A binder to this site on a Rieske domain-containing protein from Thermodesulfobacteriota faced a mixed chemical problem: it had to cover aromatic and aliphatic side chains while accommodating histidines, an arginine and exposed backbone.

Target sequence: MPKNIKQKKQKKRKNPDLNRRRLLGGSGKGIWYLALLGIFYPLLRFVNFAIPKKPRKVRVETDIPPGGFYIGADFVVFANAKKVWAVSRTCTHLGCKLAYNETKRELICPCHHSIFSKAGKRLAGPAKLDLPRYKVNKTANKPGYVVII

Starting antibody Fv: VH: EVQLQESGPSLVKPSQTLSLTCSVTGDSDSKYSWSWIRKFPGNKLEYMGYILGKEYTFYHPSLKSRISITRDTSKNQYYLQLNSVTTEDTATYYCAREPLDYWGQGTSVTVSS VL: DIVLTQSPATLSVTPGDSVSLSCRASQSIASSLHWYQQKSHESPRLLIKYASTRLSGIPSRFSGSGSGTDFTLSINSVETEDFGMYFCQQVALLPSTFGGGTKLEIK

Predicted starting complex, target first:
């Protein structure tokens, strides 16, 4: 971890040497702007990266009975007697689309053996992370749901 | 560059066991899934099952009581065993790599007395 | 099991015609559908994966579209080497299943 030369703090090296700023007279503000950009740009990049994306809503136009499921492009919706939920269909290892094995109640990645539960829990294989889960809202006056990604 | 070739008997009697070998050249990474598919007379395709990695298998439920898919990594070979065959098992049998982008030539198997 | 229904069963065309082949799933499979070509005395050849992604080396006259339950394979300006069988396959629910096929033949 070498010295951070670009962040060497101009610790008040403000010499009493008069007007060292004269070299940058009217452009003394320019140096200040450049310093702000040097600090502020990484912050803007970080904040923009950290800003939550607008939720994407995906309509599922059919009811799912308890024990049932619905296979969407990016998720599978599952239901039991008390709740409805969704898990991502994108394997957390290398992004292959998961297939569902209804008999074993598992999501299976065909690429490298990763296996996940209906709750998205990683059970086996090279994937290290659980599947993302998505909020599912029941549609108030029509069959189906809205999945919030 | 990956090539697959099925081999085995072309004629099997009812109630016997059908055994086929898939030989793979070019690339046989253990992280691929390797499948057996058959095509019946009349062009009907059936996905029989696969082996994934070392020992993870999936079998079509209608075949589960009599099918076995295994591998020998040292020989780059995959095996299909189908027990208690009937004339309804007459088909062309293919091995393939998932996502079924490489197929063997197929081997025709007739089950007849 | 998910049933895939292909239509028409047979499609007779002249080279140069443009055609569309249909595959319908008994329940939603999103885009988890593959298309295969099988010519006489050959093994199946994967053309399109995941409804619309053409494999490397497949001519651009082949394209796939659709999602959910209704899928289409389009062949723009059929060439003489295109005649043969076309199958769809779903890969969303085990066991994976195939359609009954469409035979593309010369008129």
């Amino acid at each position: 971890m070498p010295k951070n030369i670009k962040q060497k703090k101009q610790k008040k090296r403000k010499n009493p040497d008069l007007n060292r700023r004269r070299l940058l007279g009217g452009s003394g503000k320019g140096i200040w702007y450049l310093a702000l950009l040097g600090i502020f740009y990484p912050l803007l990049r970080f904040v923009n990266f950290a800003i939550p994306k607008k939720p994407r809503k995906v309509r599922v136009e059919t009811d799912i009975p308890p024990g049932g499921f619905y296979i969407g492009a990016d998720f599978v919706v599952f239901a039991n007697a008390k709740k409805v939920w969704a898990v991502s269909r994108t394997c957390t290892h290398l992004g292959c689309k998961l297939a569902y094995n209804e008999t074993k109640r598992e999501l299976i990645c065909p690429c490298h053996h990763s296996i996940f539960s209906k709750a998205g829990k990683r059970l086996a294989g090279p994937a290290k992370l659980d599947l993302p889960r998505y909020k599912v809202n029941k549609t108030a006056n029509k069959p189906g749901y809205v999945v919030i990604i | 560059e990956v090539q697959l070739q099925e081999s085995g008997p072309s004629l099997v009697k009812p109630s016997q066991t059908l055994s086929l070998t898939c030989s793979v050249t070019g690339d046989s990474d253990s992280k691929y899934s390797w499948s057996w598919i058959r095509k019946f007379p009349g062009n009907k395709l059936e996905y029989m099952g696969y082996i994934l990695g070392k020992e993870y298998t999936f079998y079509h439920p209608s075949l589960k009581s009599r099918i076995s898919i295994t591998r020998d990594t040292s020989k780059n070979q995959y095996y299909l065993q189908l027990n208690s065959v009937t004339t309804e098992d007459t088909a062309t049998y293919y091995c393939a790599r998932e996502p079924l982008d490489y197929w063997g030539q197929g081997t025709s198997v007739t089950v007849s007395s | 099991d998910i049933v895939l229904t292909q239509s028409p069963a047979t499609l007779s065309v002249t080279p140069g015609d443009s055609v569309s082949l249909s595959c319908r799933a008994s329940q939603s499979i999103a885009s988890s559908l593959h298309w295969y070509q099988q010519k006489s005395h050959e093994s199946p050849r994967l053309l399109i994966k995941y409804a619309s992604t053409r494999l490397s080396g497949i001519p651009s006259r082949f394209s796939g579209s659709g999602s959910g339950t209704d899928f289409t394979l389009s062949i723009n300006s059929v060439e003489t080497e295109d005649f043969g069988m076309y199958f769809c396959q779903q890969v969303a629910l085990l066991p994976s299943t195939f359609g009954g096929g469409t035979k593309l033949e010369i008129k």

Every structure and every gain or loss described here was computed, not measured. Residues are numbered sequentially along each chain, and antibody residues are labelled heavy or light.

Initially, the heavy chain lay against target His112 and His113, while the light chain covered target Phe69 to Ala73 and paired with the backbone of target Tyr100. Each round modified the reference, the best design up to that point.

## Round 1: heavy 33 and 53

With tyrosine in place of heavy Ser33 and leucine in place of heavy Gly53, the binder was predicted to hold the target more firmly, and it became the reference.

The serine had only grazed target Pro110. Tyrosine packed against target Pro110 and His113 and hydrogen-bonded to the backbone of Cys109 and His113. Heavy Tyr50 gained a hydrogen bond to target His113, and heavy Tyr56 gained packing there while leaving target Ile115. Leucine lost the glycine's backbone bond to target His113, so tyrosine seemed the likelier contributor, although it was not tested alone.

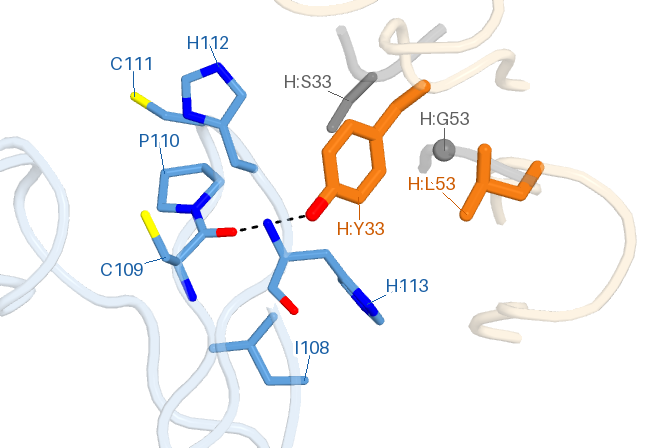
Heavy Tyr33 and Leu53 near target Cys109, Pro110 and His113, with old side chains gray, new ones orange and target residues blue. The close-ups each come from a single predicted structure, whose polar contacts are dashed; the text follows the consensus of the predictions, so the two can differ.

## Round 2: heavy 52 and 53

The variant with tyrosine in place of heavy Leu52 and glycine in place of heavy Leu53 showed far poorer predicted binding and was dropped.

Heavy position 52 still rested on target His113, and heavy 53 still had no steady partner. Heavy Tyr50 lost its hydrogen bond to that histidine while heavy Tyr33 gained one, an exchange that hardly explained so large a decline.

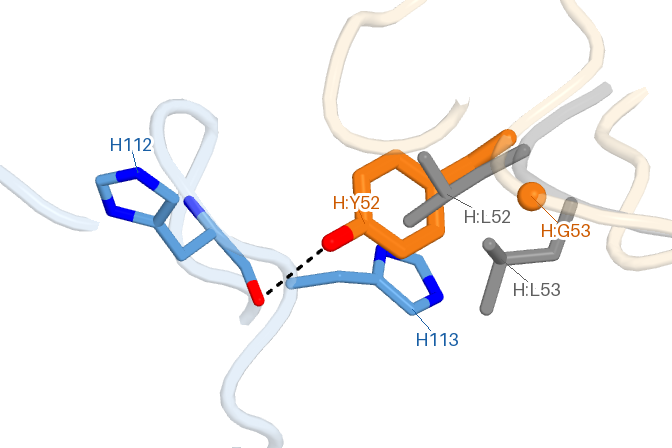
Heavy Tyr52 and Gly53 with target His112 and His113.

## Round 3: heavy 33 and 52, light 94

For lysine in place of heavy Tyr33, asparagine in place of heavy Leu52 and glycine in place of light Leu94, predicted binding went down sharply.

The variant could not be placed reliably. The old side chains had packed against target Pro110, His113 and Asn101, so removing their bulk may have loosened both chains at once.

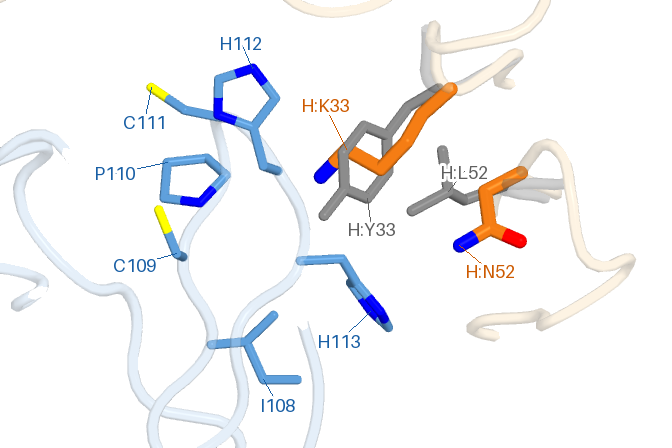
Heavy Lys33 and Asn52, overlaid on the reference pose near target Ile108 to His113.

## Round 4: light 92 and 94

With proline in place of light Ala92 and glutamate in place of light Leu94, the binder was expected to hold the target far less firmly.

No trustworthy pose emerged. Both original residues had formed backbone hydrogen bonds with target Tyr100. Proline restricts the backbone and lacks an amide hydrogen, while glutamate is costly to bury, so either could have upset that pairing.

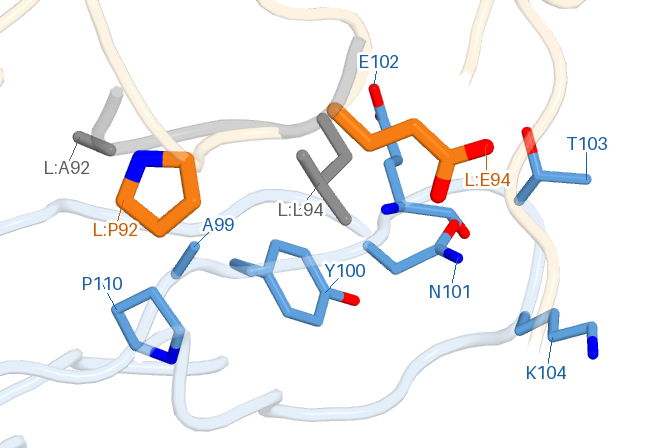
Light Pro92 and Glu94, overlaid on the reference pose near target Ala99, Tyr100 and Asn101.

## Round 5: heavy 53 and 56, light 93

The variant with glycine in place of heavy Leu53, histidine in place of heavy Tyr56 and valine in place of light Leu93 showed better predicted binding and became the reference.

Valine packed against target Phe69 and Ile71, where leucine had met Phe69 and Tyr100. Histidine kept the contact with target His113, glycine made no lasting contact, and light Ala30 left target Ala73. The compact, branched valine may have suited its hydrophobic patch, but no replacement could be credited separately.

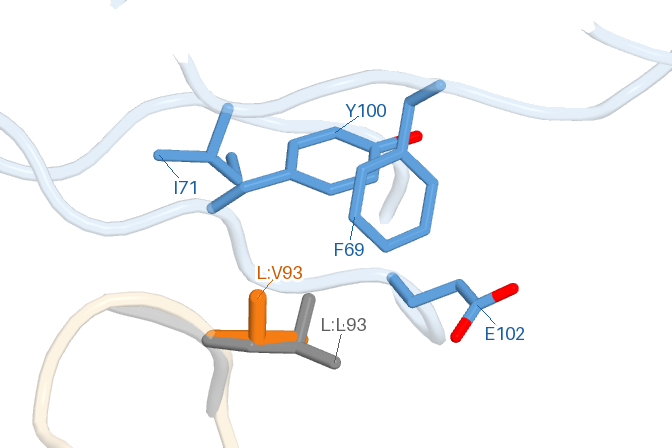
Valine in place of light Leu93, near target Phe69, Ile71 and Tyr100.

## Round 6: light 50 and 94

For asparagine in place of both light Tyr50 and light Leu94, computed binding fell steeply.

The tyrosine had merely brushed target Pro110, whereas the leucine had packed against target Asn101 and paired with the Tyr100 backbone. Losing the leucine was therefore the more plausible cause, though the variant's position was too uncertain to tell.

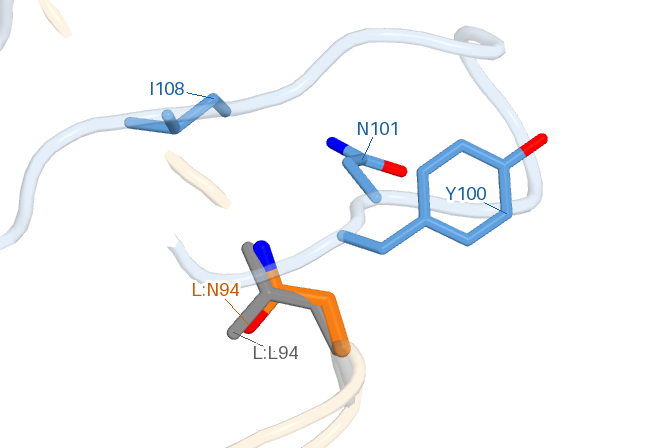
Light Asn94, overlaid on the reference pose near target Tyr100, Asn101 and Ile108.

## Round 7: heavy 52 and 56, light 50

With threonine in place of heavy Leu52, leucine in place of heavy His56 and tryptophan in place of light Tyr50, the modelled binder held the target less firmly.

Both heavy positions still touched target His113. Tryptophan exchanged a glancing contact with target Pro110 for one with Lys97, so the larger ring added little. These contacts left the decline unexplained.

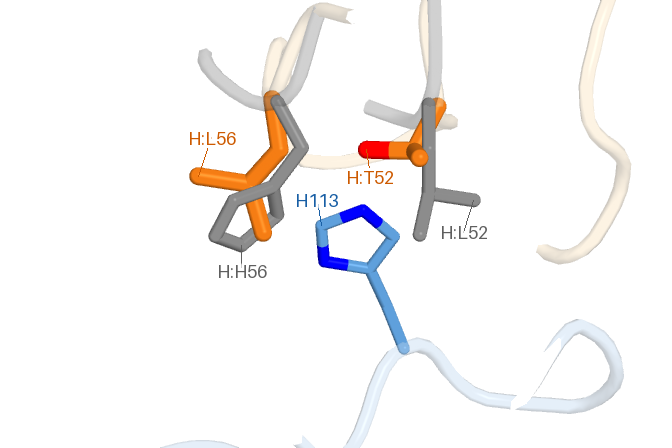
Heavy Thr52 and Leu56 beside target His113.

## Round 8: heavy 33, light 28 and 30

The variant with methionine in place of heavy Tyr33, tryptophan in place of light Ser28 and tyrosine in place of light Ala30 showed much poorer predicted binding.

It had no dependable pose. Methionine lacked tyrosine's ring and hydroxyl. The two small light-chain residues had fitted against target Tyr70 to Gly72, with serine bonding to the Ile71 backbone, and large rings may have crowded that stretch.

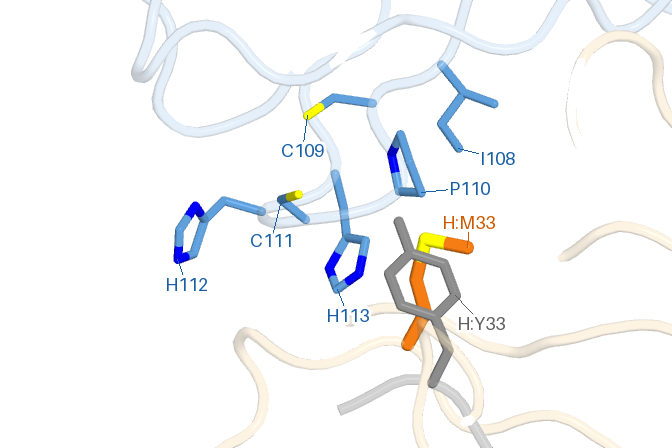
Methionine in place of heavy Tyr33, with target Ile108 to His113.

## Round 9: heavy 33 and 56

For phenylalanine in place of heavy Tyr33 and glutamine in place of heavy His56, predicted binding dropped a long way.

The pose shifted. Phenylalanine packed against target Ile108 and Pro110, but the bonds to the Cys109 and His113 backbone were gone. This suggested that tyrosine's hydroxyl mattered, although glutamine also lost contact with target His113.

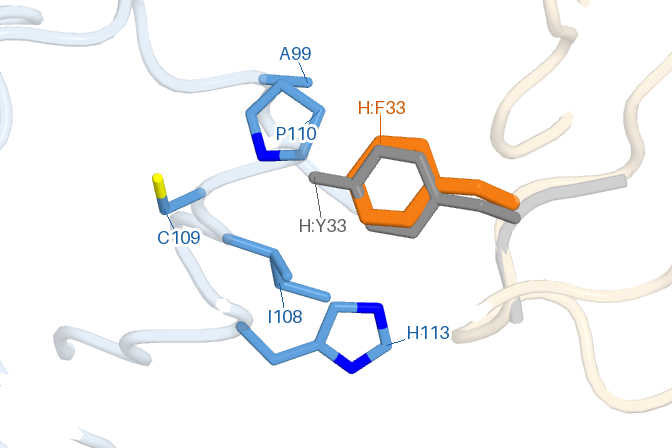
Phenylalanine in place of heavy Tyr33 near target Ile108, Cys109 and Pro110, with the old binder overlaid on the new pose.

## Round 10: heavy 52, light 32

With glycine in place of heavy Leu52 and lysine in place of light Ser32, the binder's predicted hold was far weaker.

No reliable complex was found. Glycine removed a side chain that had leaned on target His113. The serine had hydrogen-bonded to target Arg89, whose positive charge may have repelled lysine.

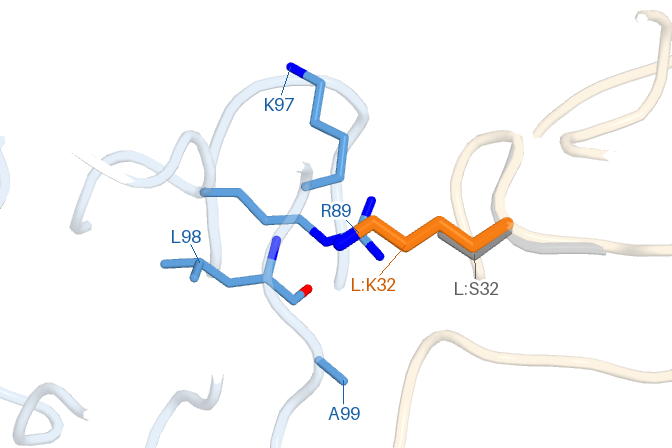
Light Lys32, overlaid on the reference pose near target Arg89 and Lys97.

## Round 11: heavy 33 and 57, light 93

The variant with threonine in place of heavy Tyr33, alanine in place of heavy Thr57 and asparagine in place of light Val93 showed far poorer computed binding.

Threonine scarcely reached target Pro110 and lost tyrosine's hydrogen bonds, probably because it was too short. The polar asparagine kept target Phe69 but lost Ile71. Alanine's faint new contact with target Lys104 and the return of light Ala30 to target Ala73 evidently did not compensate.

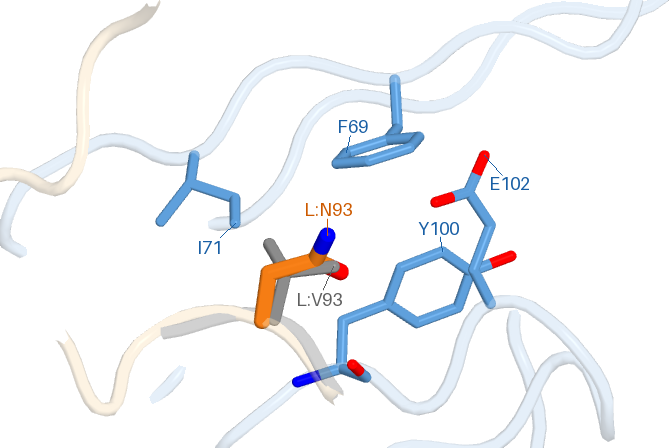
Asparagine in place of light Val93, near target Phe69 and Ile71.

## Round 12: heavy 52, light 96

For tyrosine in place of heavy Leu52 and threonine in place of light Ser96, predicted binding went up. This variant succeeded the round 5 design as the reference.

Tyrosine spanned target His112 and His113, where leucine had met only His113. Neither residue at light 96 had a steady target contact. The broader ring offered a plausible explanation, yet heavy Tyr52 with Gly53 had fared badly in round 2. Any benefit apparently depended on the setting, which now differed at heavy 56 and light 93 and 96.

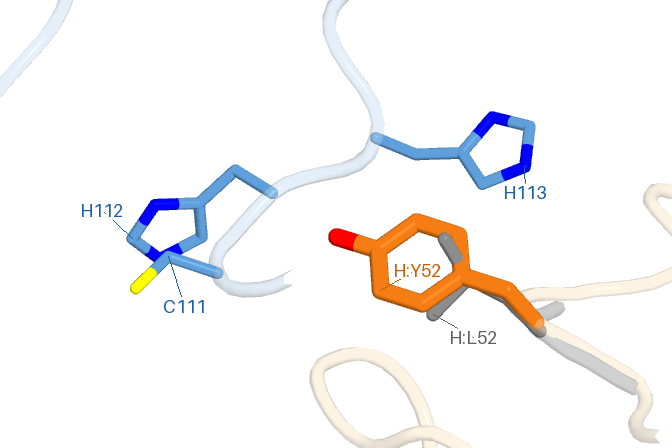
Tyrosine in place of heavy Leu52, near target Cys111, His112 and His113.

## Round 13: light 28 and 32

With arginine in place of light Ser28 and asparagine in place of light Ser32, the binder was predicted to hold the target much less firmly.

Arginine hydrogen-bonded to target Tyr70 and still packed against it, but gave up the bond to the Ile71 backbone. Asparagine preserved the bond to target Arg89. The binder moved and light Ala30 left target Gly72, suggesting that larger residues spoiled a close fit.

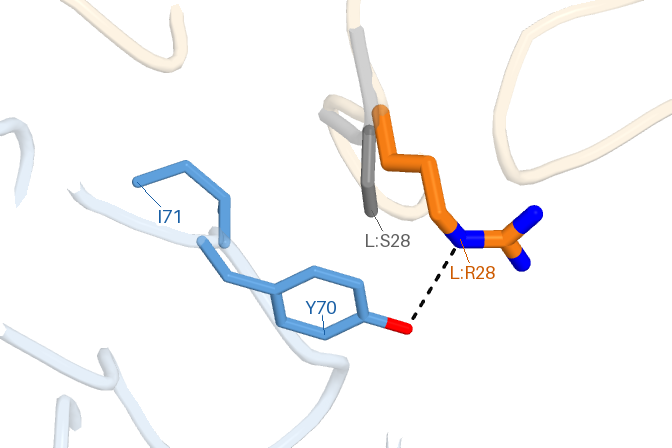
Arginine in place of light Ser28, beside target Tyr70 and Ile71.

## Round 14: heavy 52, light 91 and 94

The variant with leucine in place of heavy Tyr52, threonine in place of light Val91 and phenylalanine in place of light Leu94 showed far poorer modelled binding.

Phenylalanine added packing against target Ala99 and Ile108 and a backbone bond with Glu102, while threonine, like valine, only skimmed target Ala99. However, the pose changed: heavy positions 50, 52 and 56 lost most or all of their packing against target His113, and heavy Tyr33 lost its bond to target Cys109. The light chain's gains seemed to come at the heavy chain's expense.

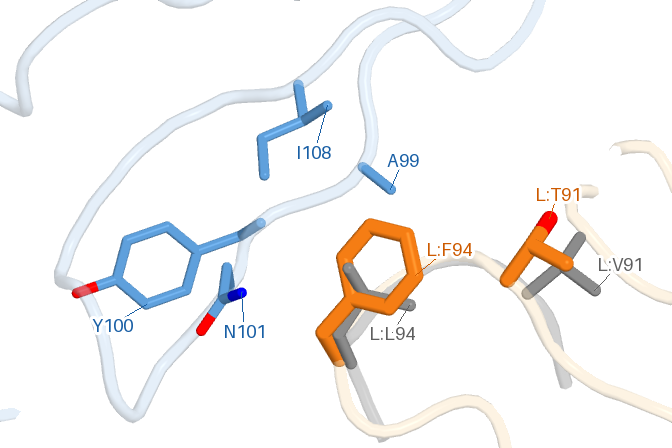
Light Phe94 and Thr91 near target Ala99, Tyr100, Asn101 and Ile108.

## Round 15: heavy 52 and 56, light 93

For leucine in place of heavy Tyr52, glutamine in place of heavy His56 and leucine in place of light Val93, predicted binding went down greatly.

Heavy Leu52 kept target His113 but lost His112, and light Leu93 traded target Ile71 for Tyr100. Glutamine again found no steady partner, and heavy Tyr33 and Tyr50 lost their hydrogen bonds to target His113. Loosening around that histidine probably outweighed the renewed contact of light Ala30 with target Ala73.

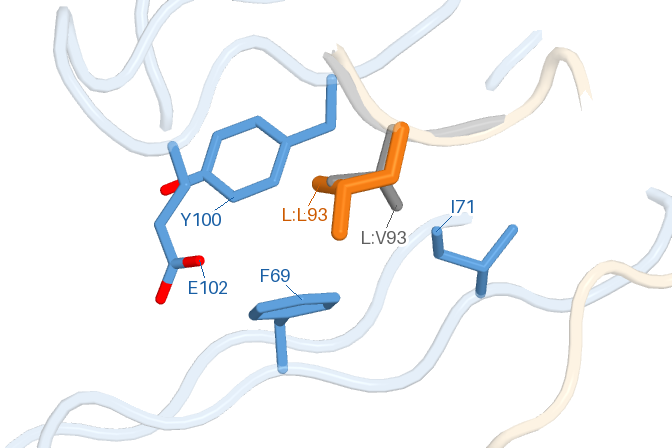
Leucine in place of light Val93, near target Phe69, Ile71 and Tyr100.

## The resulting design

The round 12 design was the best overall, with far better predicted binding than the start. It carried heavy Tyr33, Tyr52 and His56, and light Val93 and Thr96.

Final sequence: VH: EVQLQESGPSLVKPSQTLSLTCSVTGDSDSKYYWSWIRKFPGNKLEYMGYIYGKEHTFYHPSLKSRISITRDTSKNQYYLQLNSVTTEDTATYYCAREPLDYWGQGTSVTVSS VL: DIVLTQSPATLSVTPGDSVSLSCRASQSIASSLHWYQQKSHESPRLLIKYASTRLSGIPSRFSGSGSGTDFTLSINSVETEDFGMYFCQQVAVLPTTFGGGTKLEIK

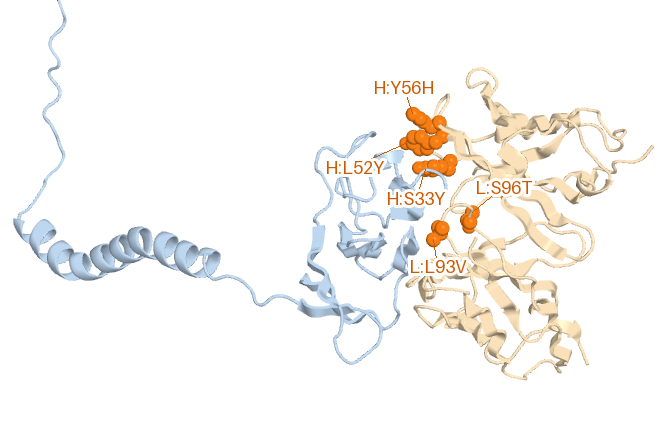
The final complex, with the target pale blue, the binder pale orange and side chains that differ from the start as orange spheres.

The predictions favored rings around target His113: tyrosine at heavy 33 to reach the target backbone, tyrosine at heavy 50 to bond and pack, histidine at heavy 56 and, in this setting, tyrosine at heavy 52 to cover both target histidines. On the light chain, they favored small residues at 28, 30 and 32, a compact hydrophobic residue at 93 against target Phe69 and Ile71, and alanine at 92 and leucine at 94 for backbone pairing with target Tyr100.

Because replacements always came in groups, these preferences remained inferences. The predictions argued against removing heavy Tyr33, putting glutamine at heavy 56, placing glycine or polar residues at light 94, bringing positive charge near target Arg89, and adding bulk that gained contacts for one chain while displacing the other.